The surface that this minibinder covers on carbamoyl-phosphate synthase (glutamine-hydrolyzing) is made of short strands and the loops beside them, with a helix at the margin. It offers exposed backbone, small hydrophobic patches and several polar or charged side chains. Every structure and outcome described here is computed, and none rests on a binding measurement.

The target sequence is: MAALDLGIKTNTPRNFARRGIRCHVLPASTTFEQIAELNPHGVFLSNGPGDPATADHVVALTREVLGAGIPLFGICFGNQILGRALGLPTYKMVFGHRGINIPVVDHATGRVAVTAQNHGFALQGEAGQSFATPFGPAVVSHTCANDGVVEGVKLVDGRAFSVQYHPEAAAGPHDAEYLFDQFVELMAGEGR

The starting binder, 63 residues long, is: DRRLEELIRELREKYRDFVRERPTFRRYINFYRDPDGNWIVVVVLLNEEDRRPVKILKDLLPR

The predicted pose of the binder on its target:
């Protein structure tokens, strides 16, 4: 698996290592050709600081990964990058989401995750109908129950997905750690 | 400040019996600011086994 270091936290490689996945942590300046040389079963977009509207290189790289059909998982900043790659704009929130016990709805199941979040920018979008992308139809998969802010996006075919919250947080709600299992399963299916 | 602490105490009492009688449920409390700058308290009553909420309550914090 290739992981783009946008500001990666040590718990993220630990979560993958617990599941038997070796992370090749790569700088944000990495080219698609460099990623392809690793023949990765999947690409991970980490958390990171800053305004996602200034990250055009990483958005373009993400589109090349998606176009190649490589499985992709993103968290926090990586969710904003995936959303931009799928055609969603970003905006600066007035106050942001900063705290614990923030409820996030998974619209596919109606289940609520209680999450830890620390972000001042968000993707523009609404849960509901799919929208077209060059990589297939996509949906807003998760929203915050407090204010309806986008908390996750995915391709309908399941090859790429992301969440805005921190599933990797050791001190946060551990019920969000299942997303690492989901990505491992996705990568294993692609390895056929 | 003192009003927030009092509200937290009241919310803990309000749902204490519900949670006590239903061992798979948890009560989660969080706070956020709406775009107009108002503080809003959120109470989530969640069945931990299926992660389906019974209630998500949002109340404006008094100033």
């Amino acid at each position: 698996m290739a992981a783009l270091d946008l500001g990666i936290k040590t718990n993220t490689p630990r979560n993958f290592a617990r599941r038997g996945i070796r992370c090749h942590v790569l700088p944000a300046s990495t080219t698609f050709e460099q990623i392809a040389e690793l023949n990765p079963h999947g690409v991970f977009l980490s958390n990171g600081p800053g305004d996602p509207a200034t990250a055009d290189h990483v958005v373009a790289l993400t589109r090349e990964v998606l176009g190649a059909g490589i499985p992709l998982f993103g968290i926090c900043f990586g969710n904003q990058i995936l959303g931009r790659a799928l055609g969603l704009p970003t905006y600066k929130m007035v106050f942001g989401h900063r705290g614990i016990n923030i409820p996030v709805v998974d619209h596919a199941t109606g289940r609520v995750a209680v999450t830890a979040q620390n972000h001042g920018f968000a993707l523009q979008g609404e849960a509901g109908q799919s929208f077209a992308t060059p990589f297939g139809p996509a949906v807003v998969s998760h929203t915050c129950a407090n204010d309806g802010v986008v908390e996750g996006v995915k391709l309908v075919d399941g090859r790429a997905f992301s969440v805005q919250y921190h599933p990797e947080a050791a001190a946060g709600p551990h019920d969000a750690e299942y997303l690492f299992d989901q990505f491992v399963e996705l990568m294993a299916g692609e390895g056929r | 400040d003192r009003r927030l602490e009092e509200l937290i105490r009241e919310l803990r009492e309000k749902y204490r019996d519900f949670v006590r009688e239903r061992p798979t449920f948890r009560r989660y409390i969080n706070f956020y600011r709406d775009p107009d700058g108002n503080w809003i308290v959120v109470v989530v009553l969640l069945n931990e086994e299926d992660r389906r909420p019974v209630k998500i309550l949002k109340d404006l914090l008094p100033r």

On the binder's first strand, Y28, I29, N30, Y32 and R33 meet a region containing target F95, N101, V114 and N146. On its second, V44 and L46 lie against target P103 and V112. Binder residues D50 to P53 run beside target T109 to V112, and binder K58 reaches target A145 and N146. Each candidate is made from the best design so far, the incumbent, and compared with it.

The first candidate carries R27M, replacing a first-strand arginine that has no lasting contact with the target. It scores far below the starting design. No reliable bound arrangement is predicted, and the contacts do not explain why.

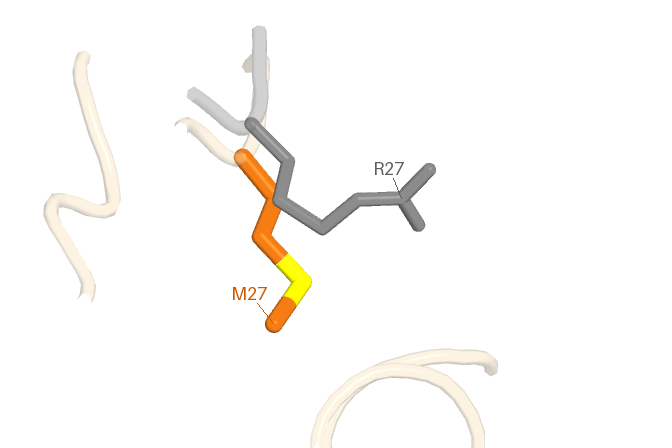
R27M is shown with the old side chain gray and the new one orange; target residues, blue in these close-ups, are too distant to appear. In every panel, a dashed line is a polar contact in that particular model; the text counts only contacts that most of the models share.

F25V shrinks another first-strand residue without steady target contact. The candidate outperforms the starting design in silico and becomes the incumbent. Valine also stays clear of the target, so any benefit is presumably indirect, perhaps through the binder's own packing.

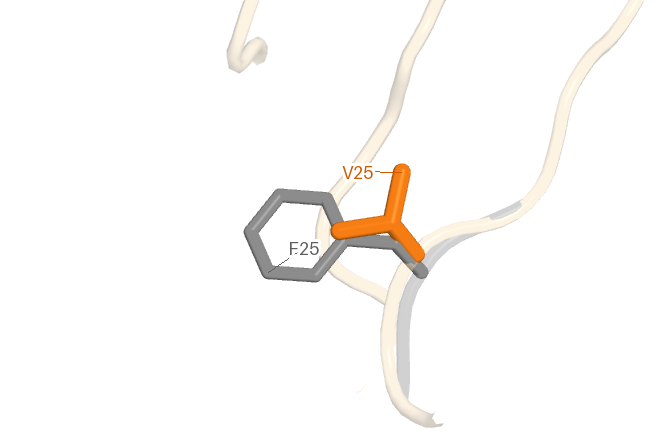
F25V is shown with no target residue nearby.

V44M and R51I come together. Binder V44 rests on target P103, while R51 lies against target R111, forms a salt bridge with D175 and hydrogen-bonds to the V112 backbone. The pair scores far below the incumbent, with no dependable complex. Isoleucine cannot pair with aspartate, and methionine may crowd the proline, but their effects cannot be separated.

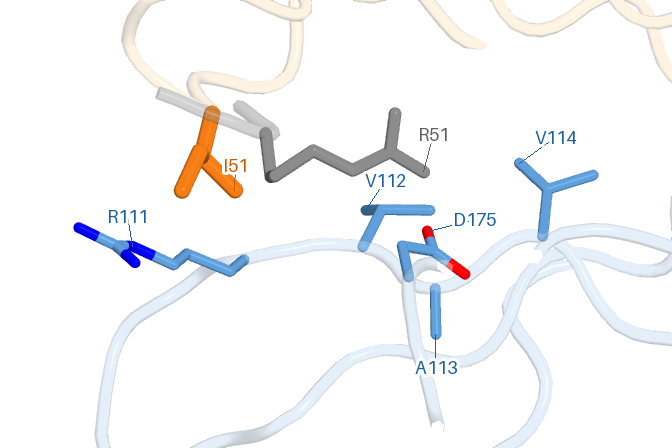
R51I is laid onto the earlier design's pose, beside target R111, V112, A113, V114 and D175.

R51V and R52V replace the same arginine and its neighbor, which hydrogen-bonds to the backbone of target T109. This candidate underperforms heavily in silico, and its placement is uncertain. Valine side chains have neither the reach nor the polar groups for these interactions, a plausible cause.

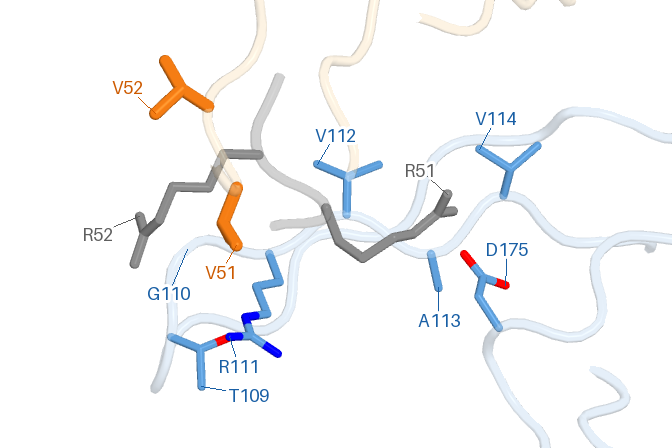
R51V and R52V are laid onto the earlier pose, beside target T109 to V114 and D175.

The next candidate combines N30S, Y32W and L60K. Binder N30 links the backbone of target N101 to N146 by hydrogen bonds, Y32 rests on N146 and bonds to its backbone, and L60 has no steady partner. The result scores below the incumbent. Serine keeps only the N101 side of the link, and tryptophan trades the backbone bond for one to target D147. A looser hold on N146 may be the cost.

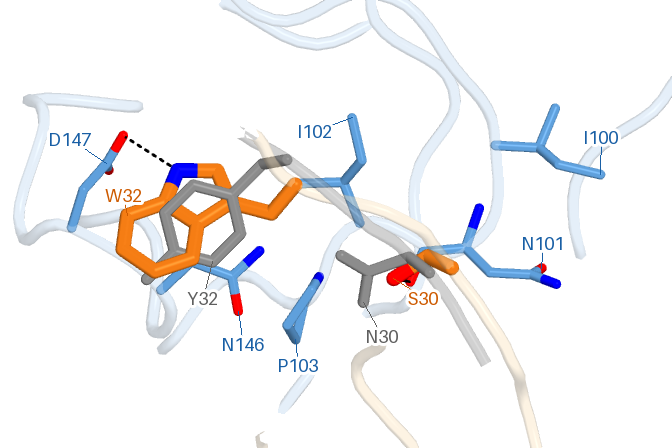
N30S and Y32W appear with target I100 to P103, N146 and D147.

N30Q alone lengthens that bridging side chain by a methylene group. It scores far below the incumbent, and no convincing complex emerges. Since the amide is retained, the site appears sensitive to length and geometry.

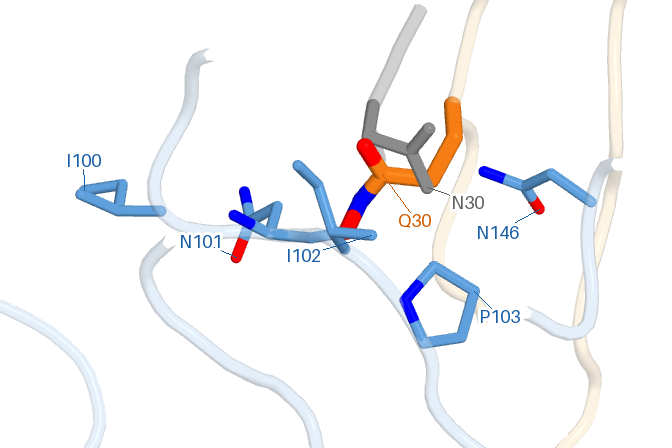
N30Q appears with target I100 to P103 and N146.

Y28V, V42N and R51M alter a tyrosine lying on target N101 and V114, a valine grazing N146, and the arginine paired with D175. Together they underperform by a wide margin in silico. No trustworthy pose results; loss of the aromatic surface or the salt bridge could contribute, as could the new polar group.

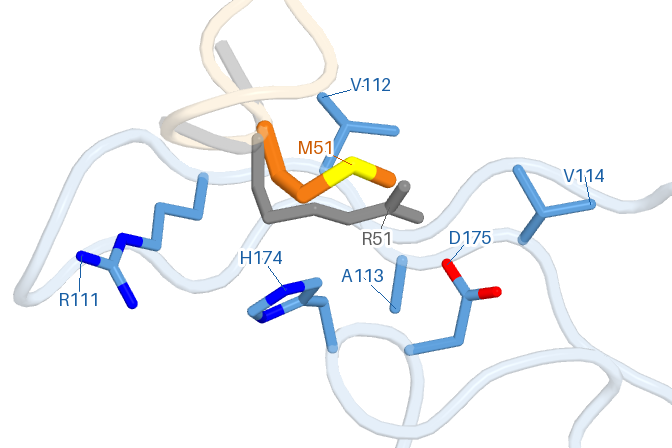
R51M appears with target R111 to V114, H174 and D175.

L7R, in the first helix, is paired with a second use of R27M; neither original residue steadily touches the target. The candidate scores above the incumbent, and both replacements are carried forward. Neither forms a lasting contact. The contrast with R27M alone suggests that its effect depends on context, here V25 and R7.

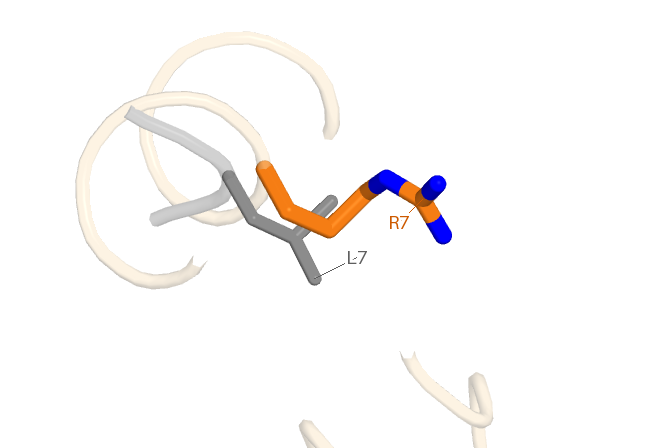
L7R is shown with no target residue in range.

R7L restores the helix leucine, alongside D34N and L60K. Of the outgoing residues, only D34 even brushes the target, at F95. This candidate scores about level with the incumbent, which stays. Contacts are essentially unchanged, and R7 seems dispensable in this combination.

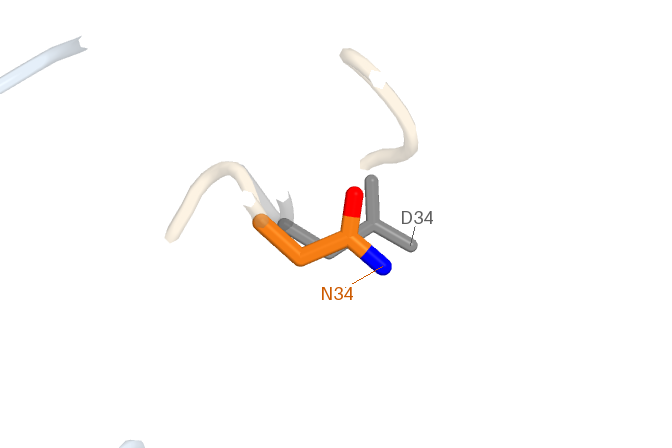
D34N is shown with no target residue close enough to draw.

N30D puts a carboxylate in place of the amide between target N101 and N146. It underperforms severely in silico. Aspartate bonds to N146 and touches N101 and I102, but loses the N101 backbone bond, probably because it cannot donate a hydrogen. Binder Y28 also leaves N101, while R51 gains a bond to the target V112 backbone.

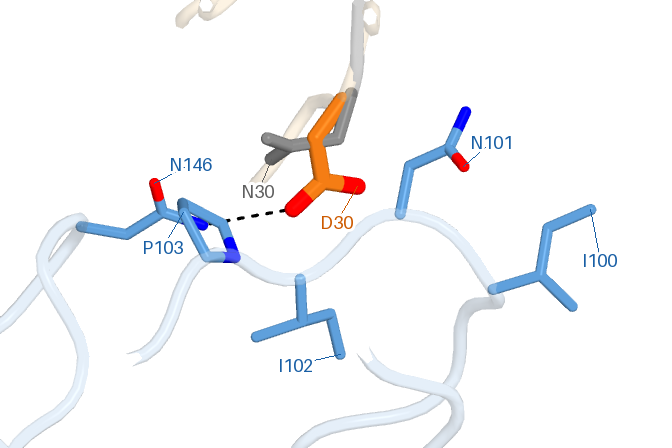
N30D appears with target I100 to P103 and N146.

Y28D removes the ring that covers target N101 and V114. The candidate scores far below the incumbent and cannot be placed with confidence. A short, charged side chain is probably a poor substitute for a broad surface against valine.

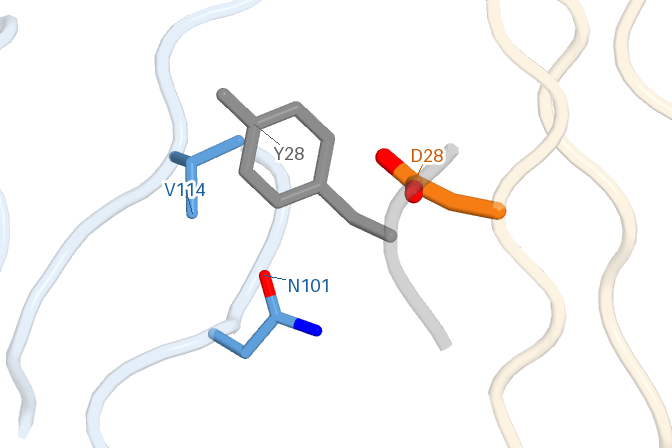
Y28D appears with target N101 and V114.

D36E in a loop, V41A in the second strand and D59Y in the third all replace residues lacking persistent target contacts. The combination outperforms the incumbent in silico and succeeds it. The new residues lack such contacts too, leaving the gain unexplained and attributable to no single replacement.

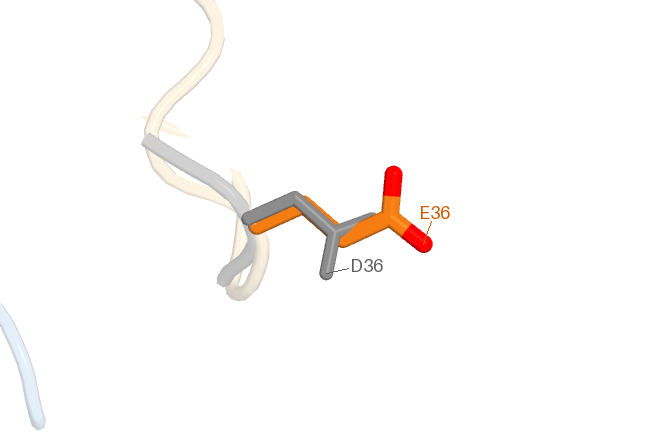
D36E is shown with no target residue nearby.

N30S returns with R52K, changing the bridging asparagine and the arginine that bonds to target T109 near the like-charged R111. The pair scores below the incumbent. Serine now keeps the N146 bond and loses the N101 backbone bond, as though too short to span both. Lysine only skims target T109 to R111, while binder Y32 gains contact with target D147.

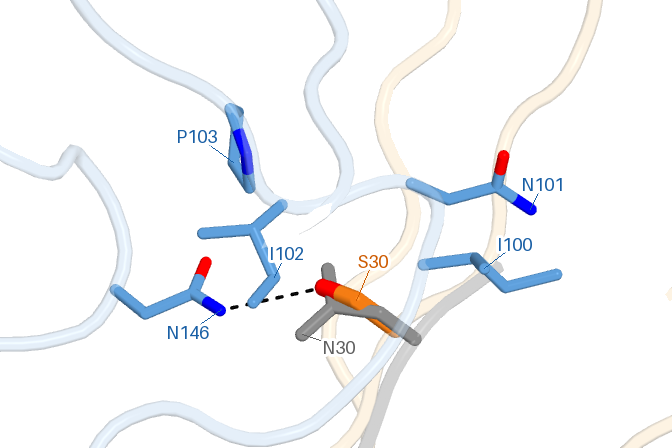
N30S appears with target I100 to P103 and N146.

N30T alters the same bridge, and I56G removes a side chain lightly touching target A145. In silico, the candidate underperforms greatly. Threonine still lies against target N101 but bonds to the I100 backbone instead, and glycine makes no steady contact. The lost bridge, a more flexible third strand, or both may be responsible.

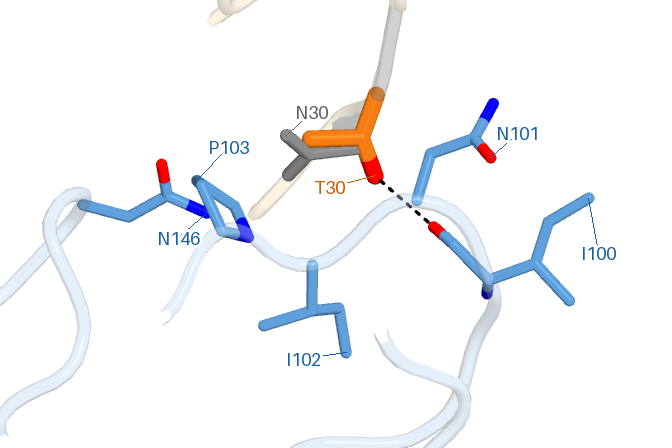
N30T appears with target I100 to P103 and N146.

Y32L and R52F replace residues that bond to the target backbone at N146 and T109, respectively. They score far below the incumbent. Leucine rests on target N146 and phenylalanine on G110 and R111, but those bonds vanish, as does the one from binder K58 to target A145. Nonpolar contact apparently does not compensate.

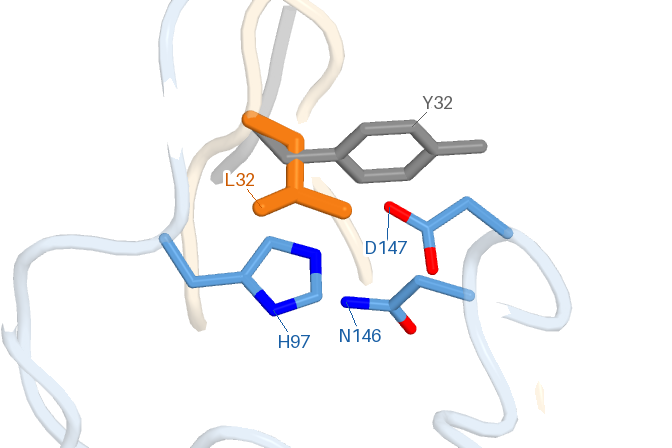
Y32L appears with target H97, N146 and D147.

R33G removes a side chain lying against target F95. This candidate underperforms in silico. Glycine scarcely reaches the ring, suggesting that arginine's long side chain supplies useful packing, although glycine may also loosen the strand.

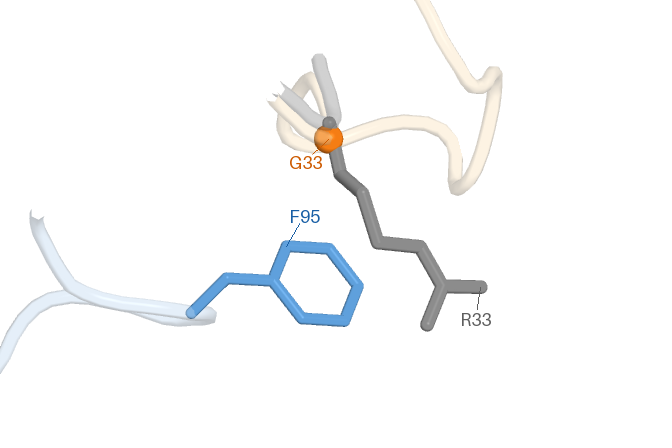
R33G appears with target F95.

Y32F deletes the hydroxyl of the tyrosine bonded to target N146, and K58D reverses the charge of the lysine bonded to the A145 and N146 backbone. The result scores below the incumbent. Phenylalanine keeps the packing without the bond, and aspartate disengages. Both replacements remove donors to this loop, a likely shared cause.

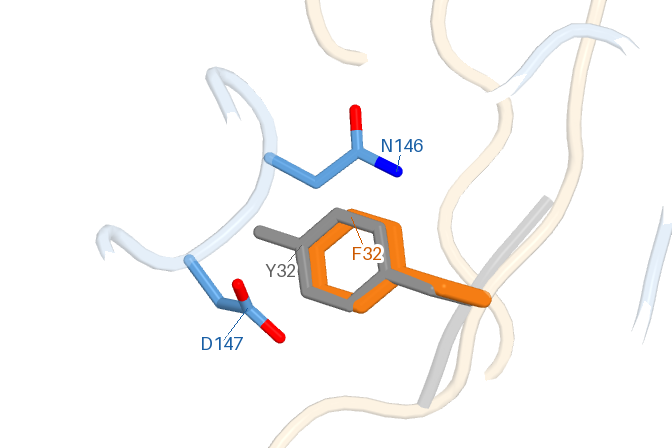
Y32F appears with target N146 and D147.

Y32R alone exchanges that tyrosine at target N146 for a flexible cation. It scores far below the incumbent. Arginine touches N146 without bonding to its backbone, and binder K58 loses its bond to target A145, although R51 gains one to the V112 backbone. A donor seems useful here only when suitably positioned.

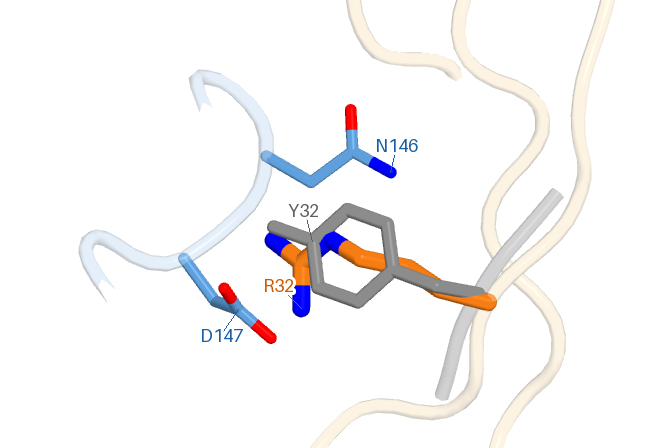
Y32R appears with target N146 and D147.

The best design overall carries L7R, F25V, R27M, D36E, V41A and D59Y. It scores far above the start, and its interface is predicted with confidence.

Its sequence is: DRRLEERIRELREKYRDFVRERPTVRMYINFYRDPEGNWIAVVVLLNEEDRRPVKILKYLLPR

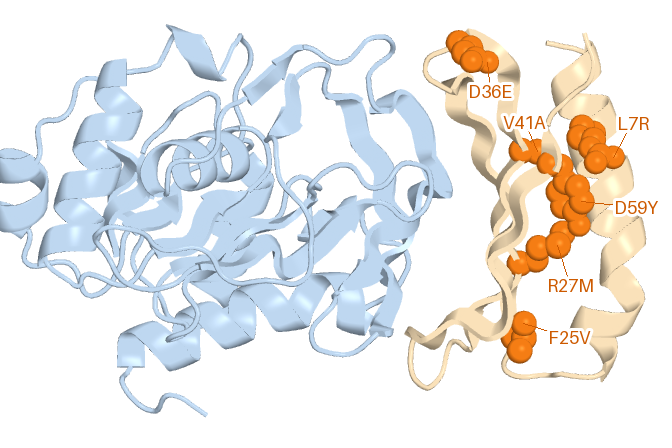
The final complex shows the target in pale blue and the binder in pale orange, with side chains that differ from the start as orange spheres.

The predictions favor a binder that offers precisely placed hydrogen bonds to this target's exposed backbone. Binder position 30 calls for asparagine, bridging target N101 and N146, and position 32 for tyrosine, which both packs against N146 and bonds to its backbone. Single replacements also support an aromatic ring at 28, over target N101 and V114, and a long side chain at 33, against F95. Binder R51, R52 and K58 appear worth keeping for their links to target D175 and V112, to T109, and to A145 and N146, respectively, although they are changed only in combinations.

The changes to avoid are a different length or charge at 30, any loss of the positioned hydroxyl at 32, an acid at 28, glycine at 33 and, less certainly, nonpolar residues at 51 and 52. Every predicted gain comes from positions without steady target contact, so the favored course is to preserve the interface side chains and vary the scaffold around them.